# Designing a minibinder for a DUF559 domain-containing protein

The target is a DUF559 domain-containing protein from a Hyphomonadaceae bacterium.

Target sequence: MRNAKTQKFARSLRNSPTKAETILWKILRNLNIEKVKFRRQHPIPPYITDFAALEIKLIIEVDGATHSTEAELMYDQARTNFLVEKGFEIIRVWNDDIYKNLSGVLEYLASRISELKQTNKQTH

Starting binder sequence: MKVIIKFIKFFKNDEELVEFLDKFLEIQEENGNSEESYAELMKSFHFSPEEQKFIIELFLKDD

In silico complex, binder last:
């Protein structure tokens, strides 16, 4: 008999936002850094992004240790190239960093958001 | 920006910070986003009245 409880738990984690992703969303939503609004699970077809601040063209991705195959790396690079060509900057944050260095993640994100807000005023 | 830094400094380390947020989110999902829902959480972390008010304003007044 297969271990249905273990497989169901694993599937639930894959098919829903991770706890780390949810923690970061609550922070981005509630802290209103520089009045920049983030959207969760925002489509930029053909891709879907974790968090997007369209006003400053910033994408924040919460990344797990799941990109190990050559095909997955090529897909990720193509996605990155597409989003950068659309004018977006992409910041990737590891799940482990959210759990082990959340203060550092928040300081970095706040700094980059502020910098991009200032630069965006001058470029368009 | 300094709001985030001030909030982070309420905690001894990142483990305590993550523990608080994890419990905060769990309570929010189960009990809703009212100040009363978080009373025991605030007590367990021994926040001062000023710190409790800061946290409430940070996470609840945005709605």
């Amino acid at each position: 008999m297969r271990n249905a409880k273990t497989q169901k738990f694993a599937r639930s984690l894959r098919n829903s936002p991770t706890k780390a992703e949810t923690i970061l969303w609550k922070i981005l939503r509630n802290l209103n850094i520089e009045k920049v609004k983030f959207r969760r699970q925002h489509p930029i077809p053909p891709y879907i992004t974790d968090f997007a601040a369209l006003e400053i063209k910033l994408i924040i991705e919460v990344d797990g240790a799941t990109h190990s195959t050559e095909a997955e790396l090529m897909y990720d690079q193509a996605r990155t190239n597409f989003l950068v060509e659309k004018g977006f900057e992409i910041i990737r944050v590891w799940n482990d960093d959210i759990y082990k260095n959340l203060s550092g993640v928040l300081e970095y994100l706040a700094s980059r958001i502020s910098e991009l807000k200032q630069t965006n005023k001058q470029t368009h | 920006m300094k709001v985030i830094i001030k909030f982070i400094k309420f905690f001894k380390n990142d483990e305590e910070l993550v523990e608080f947020l994890d419990k905060f989110l769990e309570i929010q999902e189960e009990n809703g986003n009212s100040e009363e829902s978080y009373a025991e959480l605030m007590k367990s972390f021994h926040f001062s009245p000023e710190e409790q008010k800061f946290i409430i304003e940070l996470f609840l007044k945005d709605d």

All structures and binding outcomes here are computed predictions rather than laboratory measurements.

## Binder helices 2 and 4

What happens when the starting binder, the first baseline, changes leucine 25 to lysine and glutamine 28 to methionine?

Result: The pair is predicted to be harmful and is dropped. In the baseline, Leu25 rests against target Thr22, Ile23 and Lys26, and Gln28 hydrogen-bonds to that lysine. The variant cannot be placed reliably, perhaps because it brings positive charge near target Lys26 while removing a polar partner.

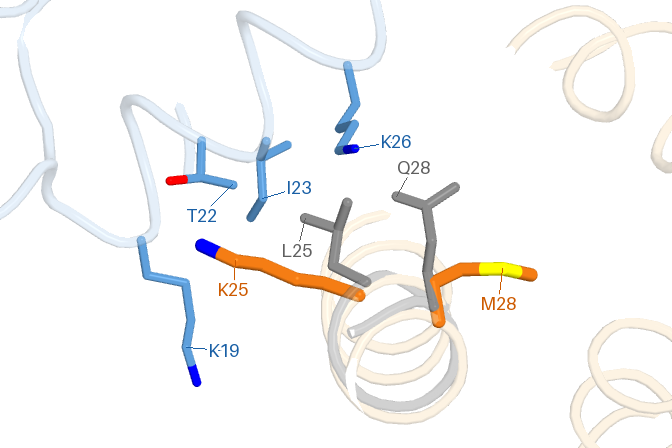
Leucine 25 to lysine and glutamine 28 to methionine, overlaid on the earlier pose, with old side chains gray, new ones orange, and target Lys19, Thr22, Ile23 and Lys26 blue. In every panel, a dashed line is a polar contact in that particular model; a bond that most other predictions lack is treated as absent in the text.

What about leucine 58 to valine with aspartate 63 to alanine?

Result: This variant is predicted to be harmless, and the baseline stays. Position 58 loses target Leu31, and position 63 loses a faint contact with target Arg29. The binder shifts and its Phe59 reaches target Leu31, which may compensate.

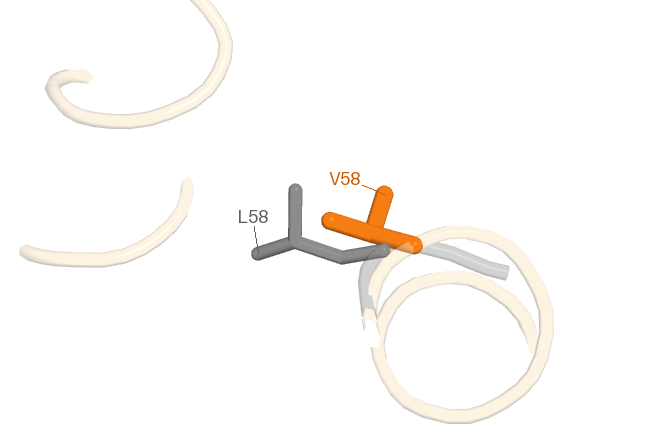
Leucine 58 to valine, with the old binder overlaid on the new pose.

How do valine 3 to lysine and leucine 58 to threonine fare?

Result: Together they are expected to enhance affinity, and both enter the baseline. Lys3 grazes target Asn30 and Leu31, where valine had no stable contact. Thr58 retains target Leu31 and adds Asn30, a plausible neighbor for a small polar residue. Binder Phe54 also gains target Leu31, and binder Phe59 gains target Lys26.

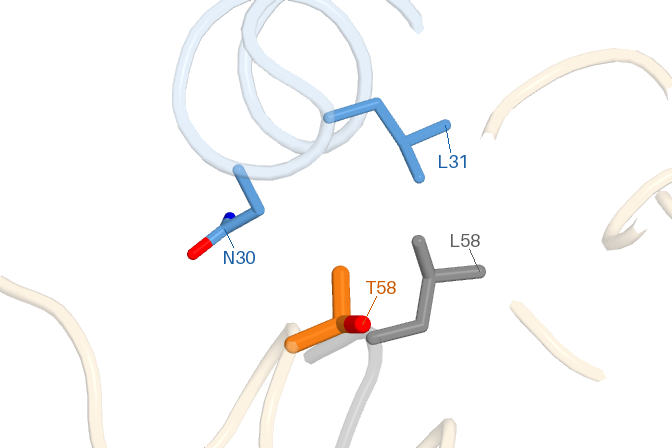
Leucine 58 to threonine, beside target Asn30 and Leu31.

## Around target residues 99 to 106

What does leucine 17 to methionine do?

Result: It is predicted to be helpful and is kept. Leucine meets only target Leu102, whereas methionine also meets Ser103. The longer, flexible chain probably fills this spot more fully while staying nonpolar.

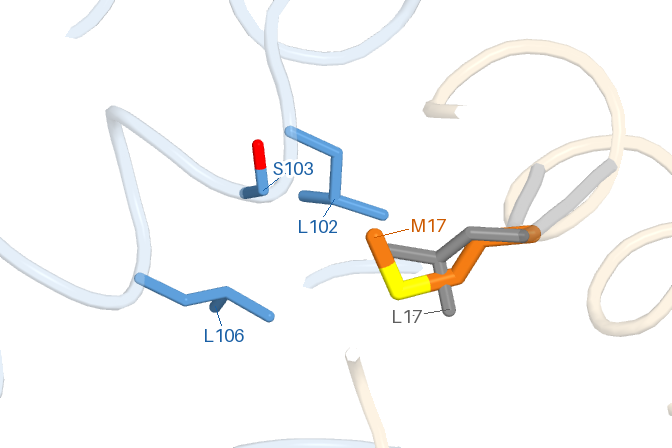
Leucine 17 to methionine, with target Leu102, Ser103 and Leu106.

What follows from glutamate 15 to tyrosine?

Result: Predicted affinity is about the same, so glutamate stays. Tyr15 leans on target Lys100, where glutamate had no lasting contact, but an added contact need not bring an advantage.

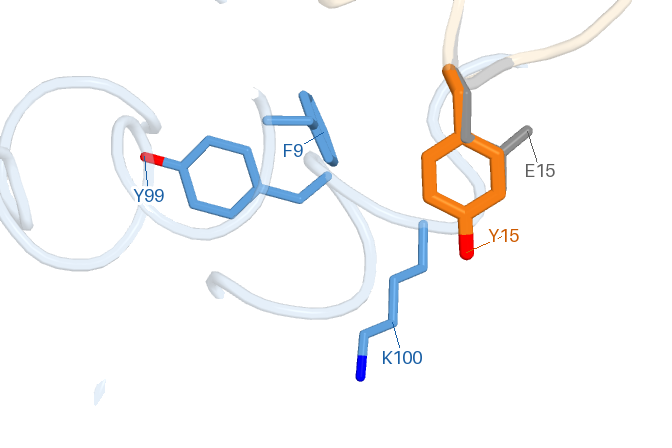
Glutamate 15 to tyrosine near target Phe9, Tyr99 and Lys100, with the old binder overlaid on the new pose.

How does the binder respond to phenylalanine 7 to methionine and valine 18 to leucine?

Result: These changes are expected to reduce affinity and are discarded. Phe7 sits against target Leu31, while Met7 only skims Leu31 and Leu106. Leu18 keeps target Tyr99 but trades Leu102 for Ile23. Binder Ile8 loses target Leu106 and binder Phe54 loses target Leu31, suggesting a looser hydrophobic fit.

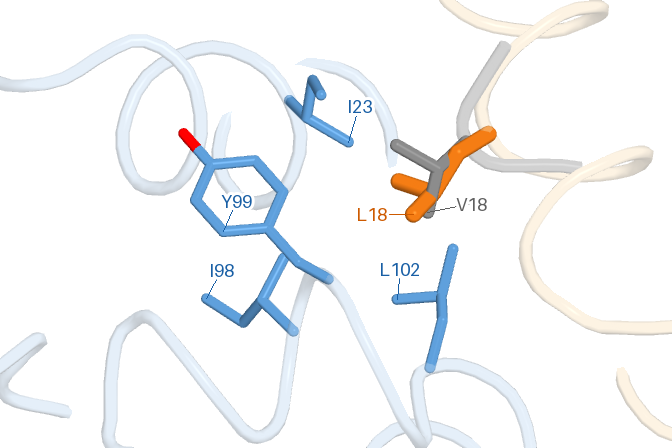
Valine 18 to leucine, among target Ile23, Ile98, Tyr99 and Leu102.

## Binder helices 1 and 2 and the tail

What is the effect of isoleucine 5 to lysine with aspartate 62 to glutamate?

Result: The pair is predicted to be harmless, but is not adopted. Ile5's marginal contact with target Glu107 disappears, as does Asp62's salt bridge to target Arg29. Neither appears essential.

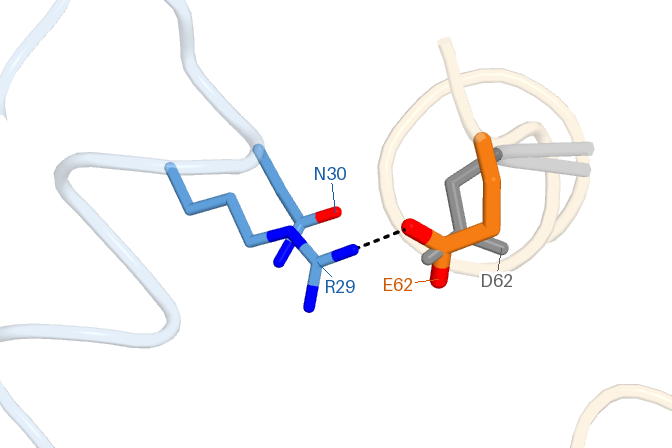
Aspartate 62 to glutamate, near target Arg29 and Asn30.

What comes of changing aspartate 14 to serine?

Result: Affinity is expected to hold roughly steady, and aspartate remains. Serine lies less closely against target Ser103 but preserves the hydrogen bonds to that residue and to the backbone of Leu102 and Ser103. Hydrogen bonding seems to matter more here than charge.

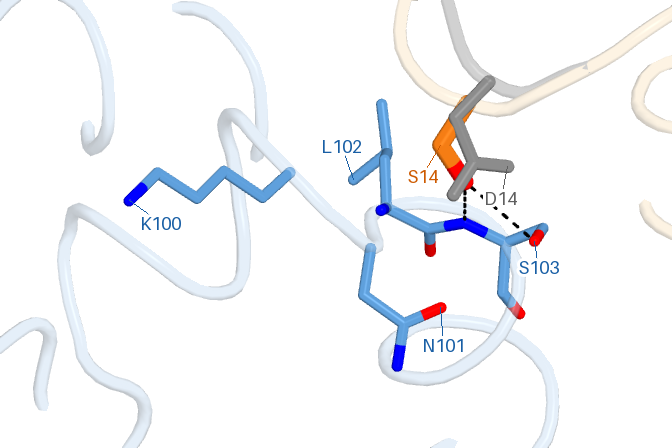
Aspartate 14 to serine, with target Lys100, Asn101, Leu102 and Ser103.

How does leucine 25 to isoleucine turn out?

Result: This change is expected to enhance affinity and joins the baseline. Both side chains touch target Thr22, Ile23 and Lys26, so the contacts do not explain the gain.

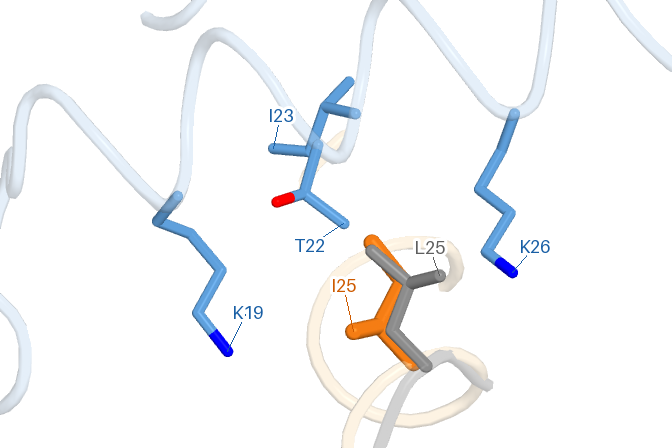
Leucine 25 to isoleucine, beside target Lys19, Thr22, Ile23 and Lys26.

What about isoleucine 8 to histidine with aspartate 14 to tyrosine?

Result: The combination is predicted to be very harmful, and the baseline stands. Ile8 normally covers target Ser103 and Leu106, while Asp14 hydrogen-bonds to target Leu102 and Ser103. No dependable binding arrangement emerges for the variant. Tyrosine may be too bulky for those bonds, or histidine too polar for its neighbors.

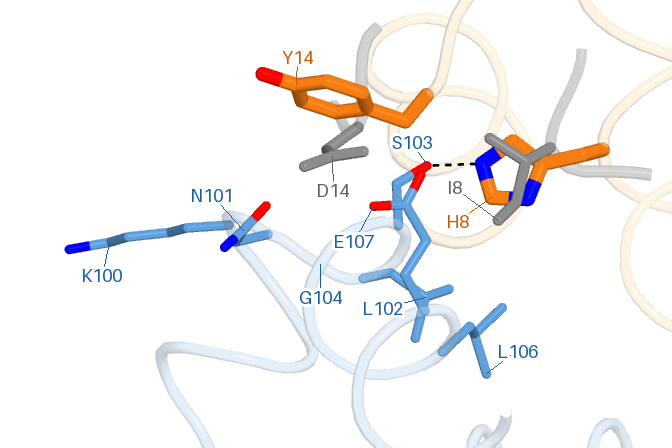
Isoleucine 8 to histidine and aspartate 14 to tyrosine, with target residues including Asn101, Leu102, Ser103 and Leu106.

What do aspartate 62 to asparagine and aspartate 63 to glutamine do?

Result: The pair is predicted to be helpful and is carried forward. Asn62 exchanges a slight contact with target Arg29 for a hydrogen bond to the backbone of target Asn30. Position 63, previously free, now brushes target Arg29. Unlike aspartate, an amide can donate hydrogen bonds, which may suit this edge.

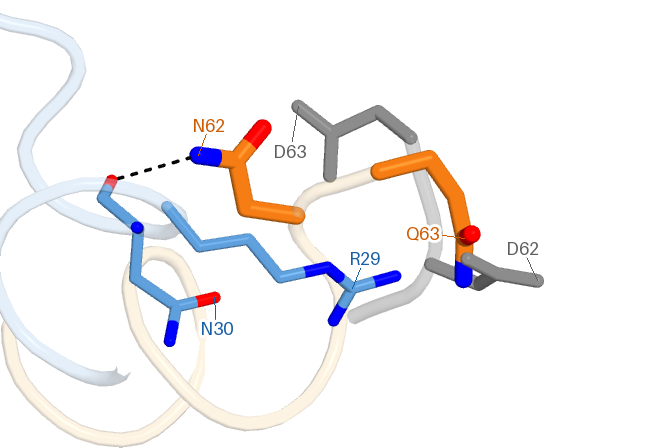
Aspartate 62 to asparagine and aspartate 63 to glutamine, by target Arg29 and Asn30.

How do methionine 17 to threonine and asparagine 62 to leucine compare with the baseline?

Result: They are expected to reduce affinity, so neither stays. The shorter Thr17 keeps target Leu102 but misses Ser103, and leucine's side chain cannot hydrogen-bond to target Asn30. Either loss could be responsible.

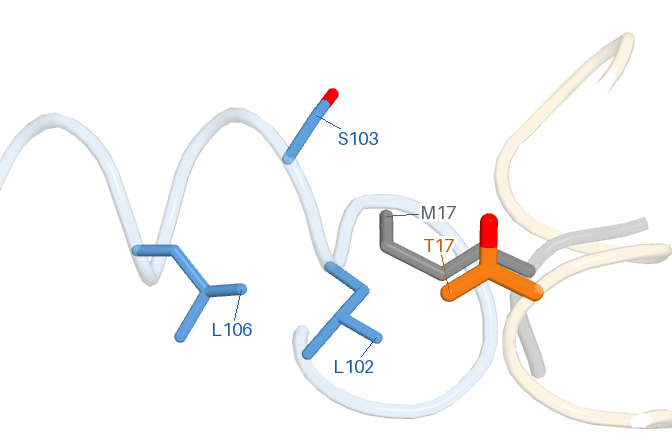
Methionine 17 to threonine, with target Leu102, Ser103 and Leu106.

What happens with asparagine 13 to serine?

Result: Predicted binding is essentially unchanged, and asparagine is retained. Neither residue makes lasting contact with the target from this loop.

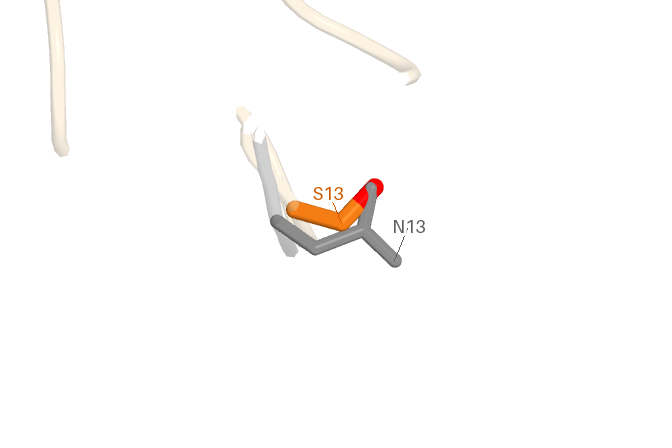
Asparagine 13 to serine, with no target residue near enough to show.

## Along the target's helices

What is the outcome of isoleucine 4 to tryptophan and aspartate 22 to glutamate?

Result: This variant is expected to enhance affinity and becomes the baseline. Trp4 keeps target Leu31, Ile33 and Leu106, and its broad ring extends to Glu107 and Ala110. Asp22 only grazes target Lys19 and Ile23, whereas the longer Glu22 forms a salt bridge with that lysine. Binder Lys2 also pairs with target Glu34, although binder Met1 and Thr58 lose target Ala110 and Leu31, respectively. Greater reach at either changed position may account for the gain.

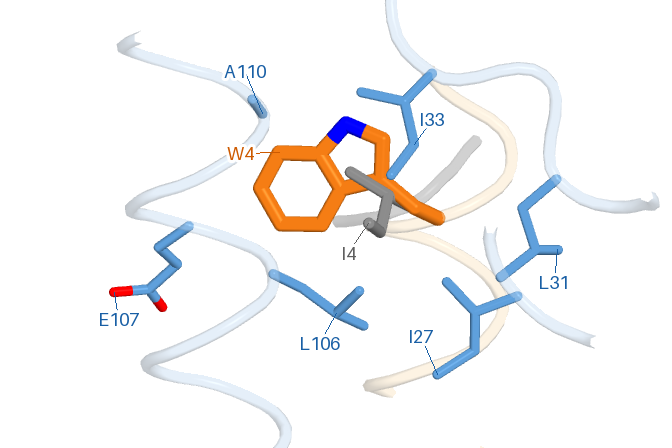
Isoleucine 4 to tryptophan, among target Ile27, Leu31, Ile33, Leu106, Glu107 and Ala110.

What follows from methionine 17 to glutamate with leucine 21 to threonine?

Result: These changes are expected to reduce affinity sharply and are rejected. Baseline Met17 lies against target Leu102 and Ser103, and baseline Leu21 against target Ile27. The variant's placement is uncertain, plausibly because charged and polar groups are costly to bury against this largely oily surface.

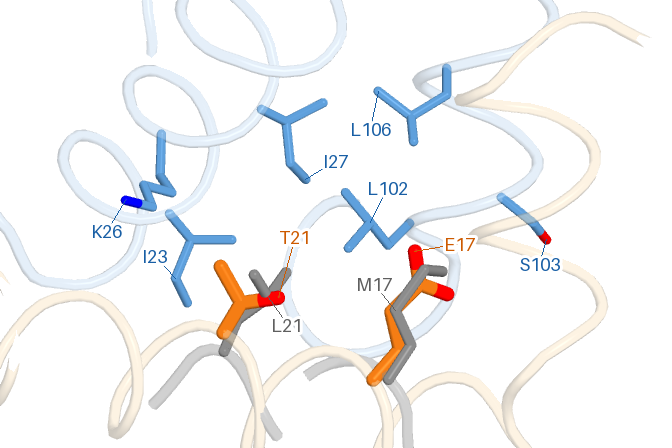
Methionine 17 to glutamate and leucine 21 to threonine, with target residues including Ile23, Ile27, Leu102 and Ser103.

How do isoleucine 25 to methionine and phenylalanine 59 to alanine fare?

Result: The pair is predicted to be very harmful and is not kept. Met25 retains target Thr22, Ile23 and Lys26, but Ala59 loses target Asn30 and Leu31, and binder Lys3 also leaves that leucine. Hydrogen bonds gained by binder Asn62 with target Arg29 and Asn30 do not compensate. The missing ring is a likely cause, though position 25 can matter even with unchanged partners.

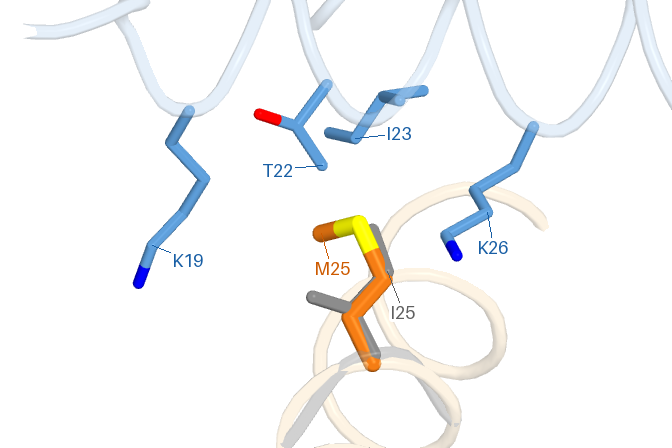
Isoleucine 25 to methionine, beside target Lys19, Thr22, Ile23 and Lys26.

## The whole interface

The best design carries Lys3, Trp4, Met17, Glu22, Ile25, Thr58, Asn62 and Gln63. It is predicted to bind far better than the starting binder, with a confidently modelled interface.

Final sequence: MKKWIKFIKFFKNDEEMVEFLEKFIEIQEENGNSEESYAELMKSFHFSPEEQKFIIETFLKNQ

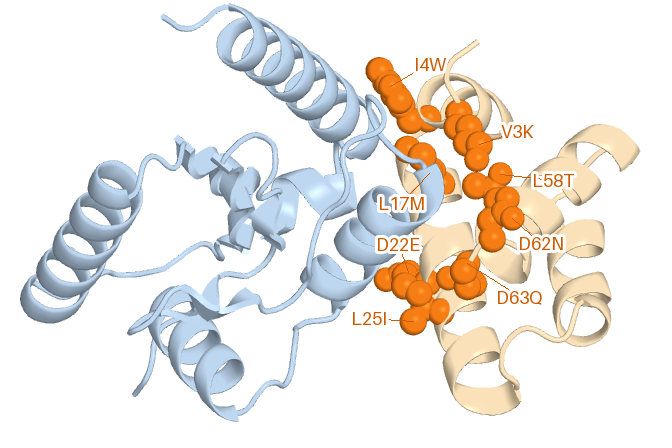
The final complex, with the target pale blue, the binder pale orange and side chains that differ from the start as orange spheres.

The predictions favor a hydrophobic center. Binder Trp4, Phe7, Phe54 and Phe59 gather aromatic rings around target Leu31, while binder Ile8 covers target Leu106. Along binder helix 2, Met17, Val18, Leu21 and Ile25 supply nonpolar side chains for target Leu102, Tyr99, Ile27 and Ile23. Only the gains from Met17 and Ile25 are isolated by single changes.

Around this center, the predictions favor a small hydrogen-bonding residue at binder position 14, Glu22 opposite target Lys19, Gln28 opposite target Lys26, and neutral amides in the tail. Judging from paired changes, they disfavor polar or charged replacements at binder positions 8, 17, 21 and 25, extra bulk at 14 or 18, and removal of the rings at 7 and 59.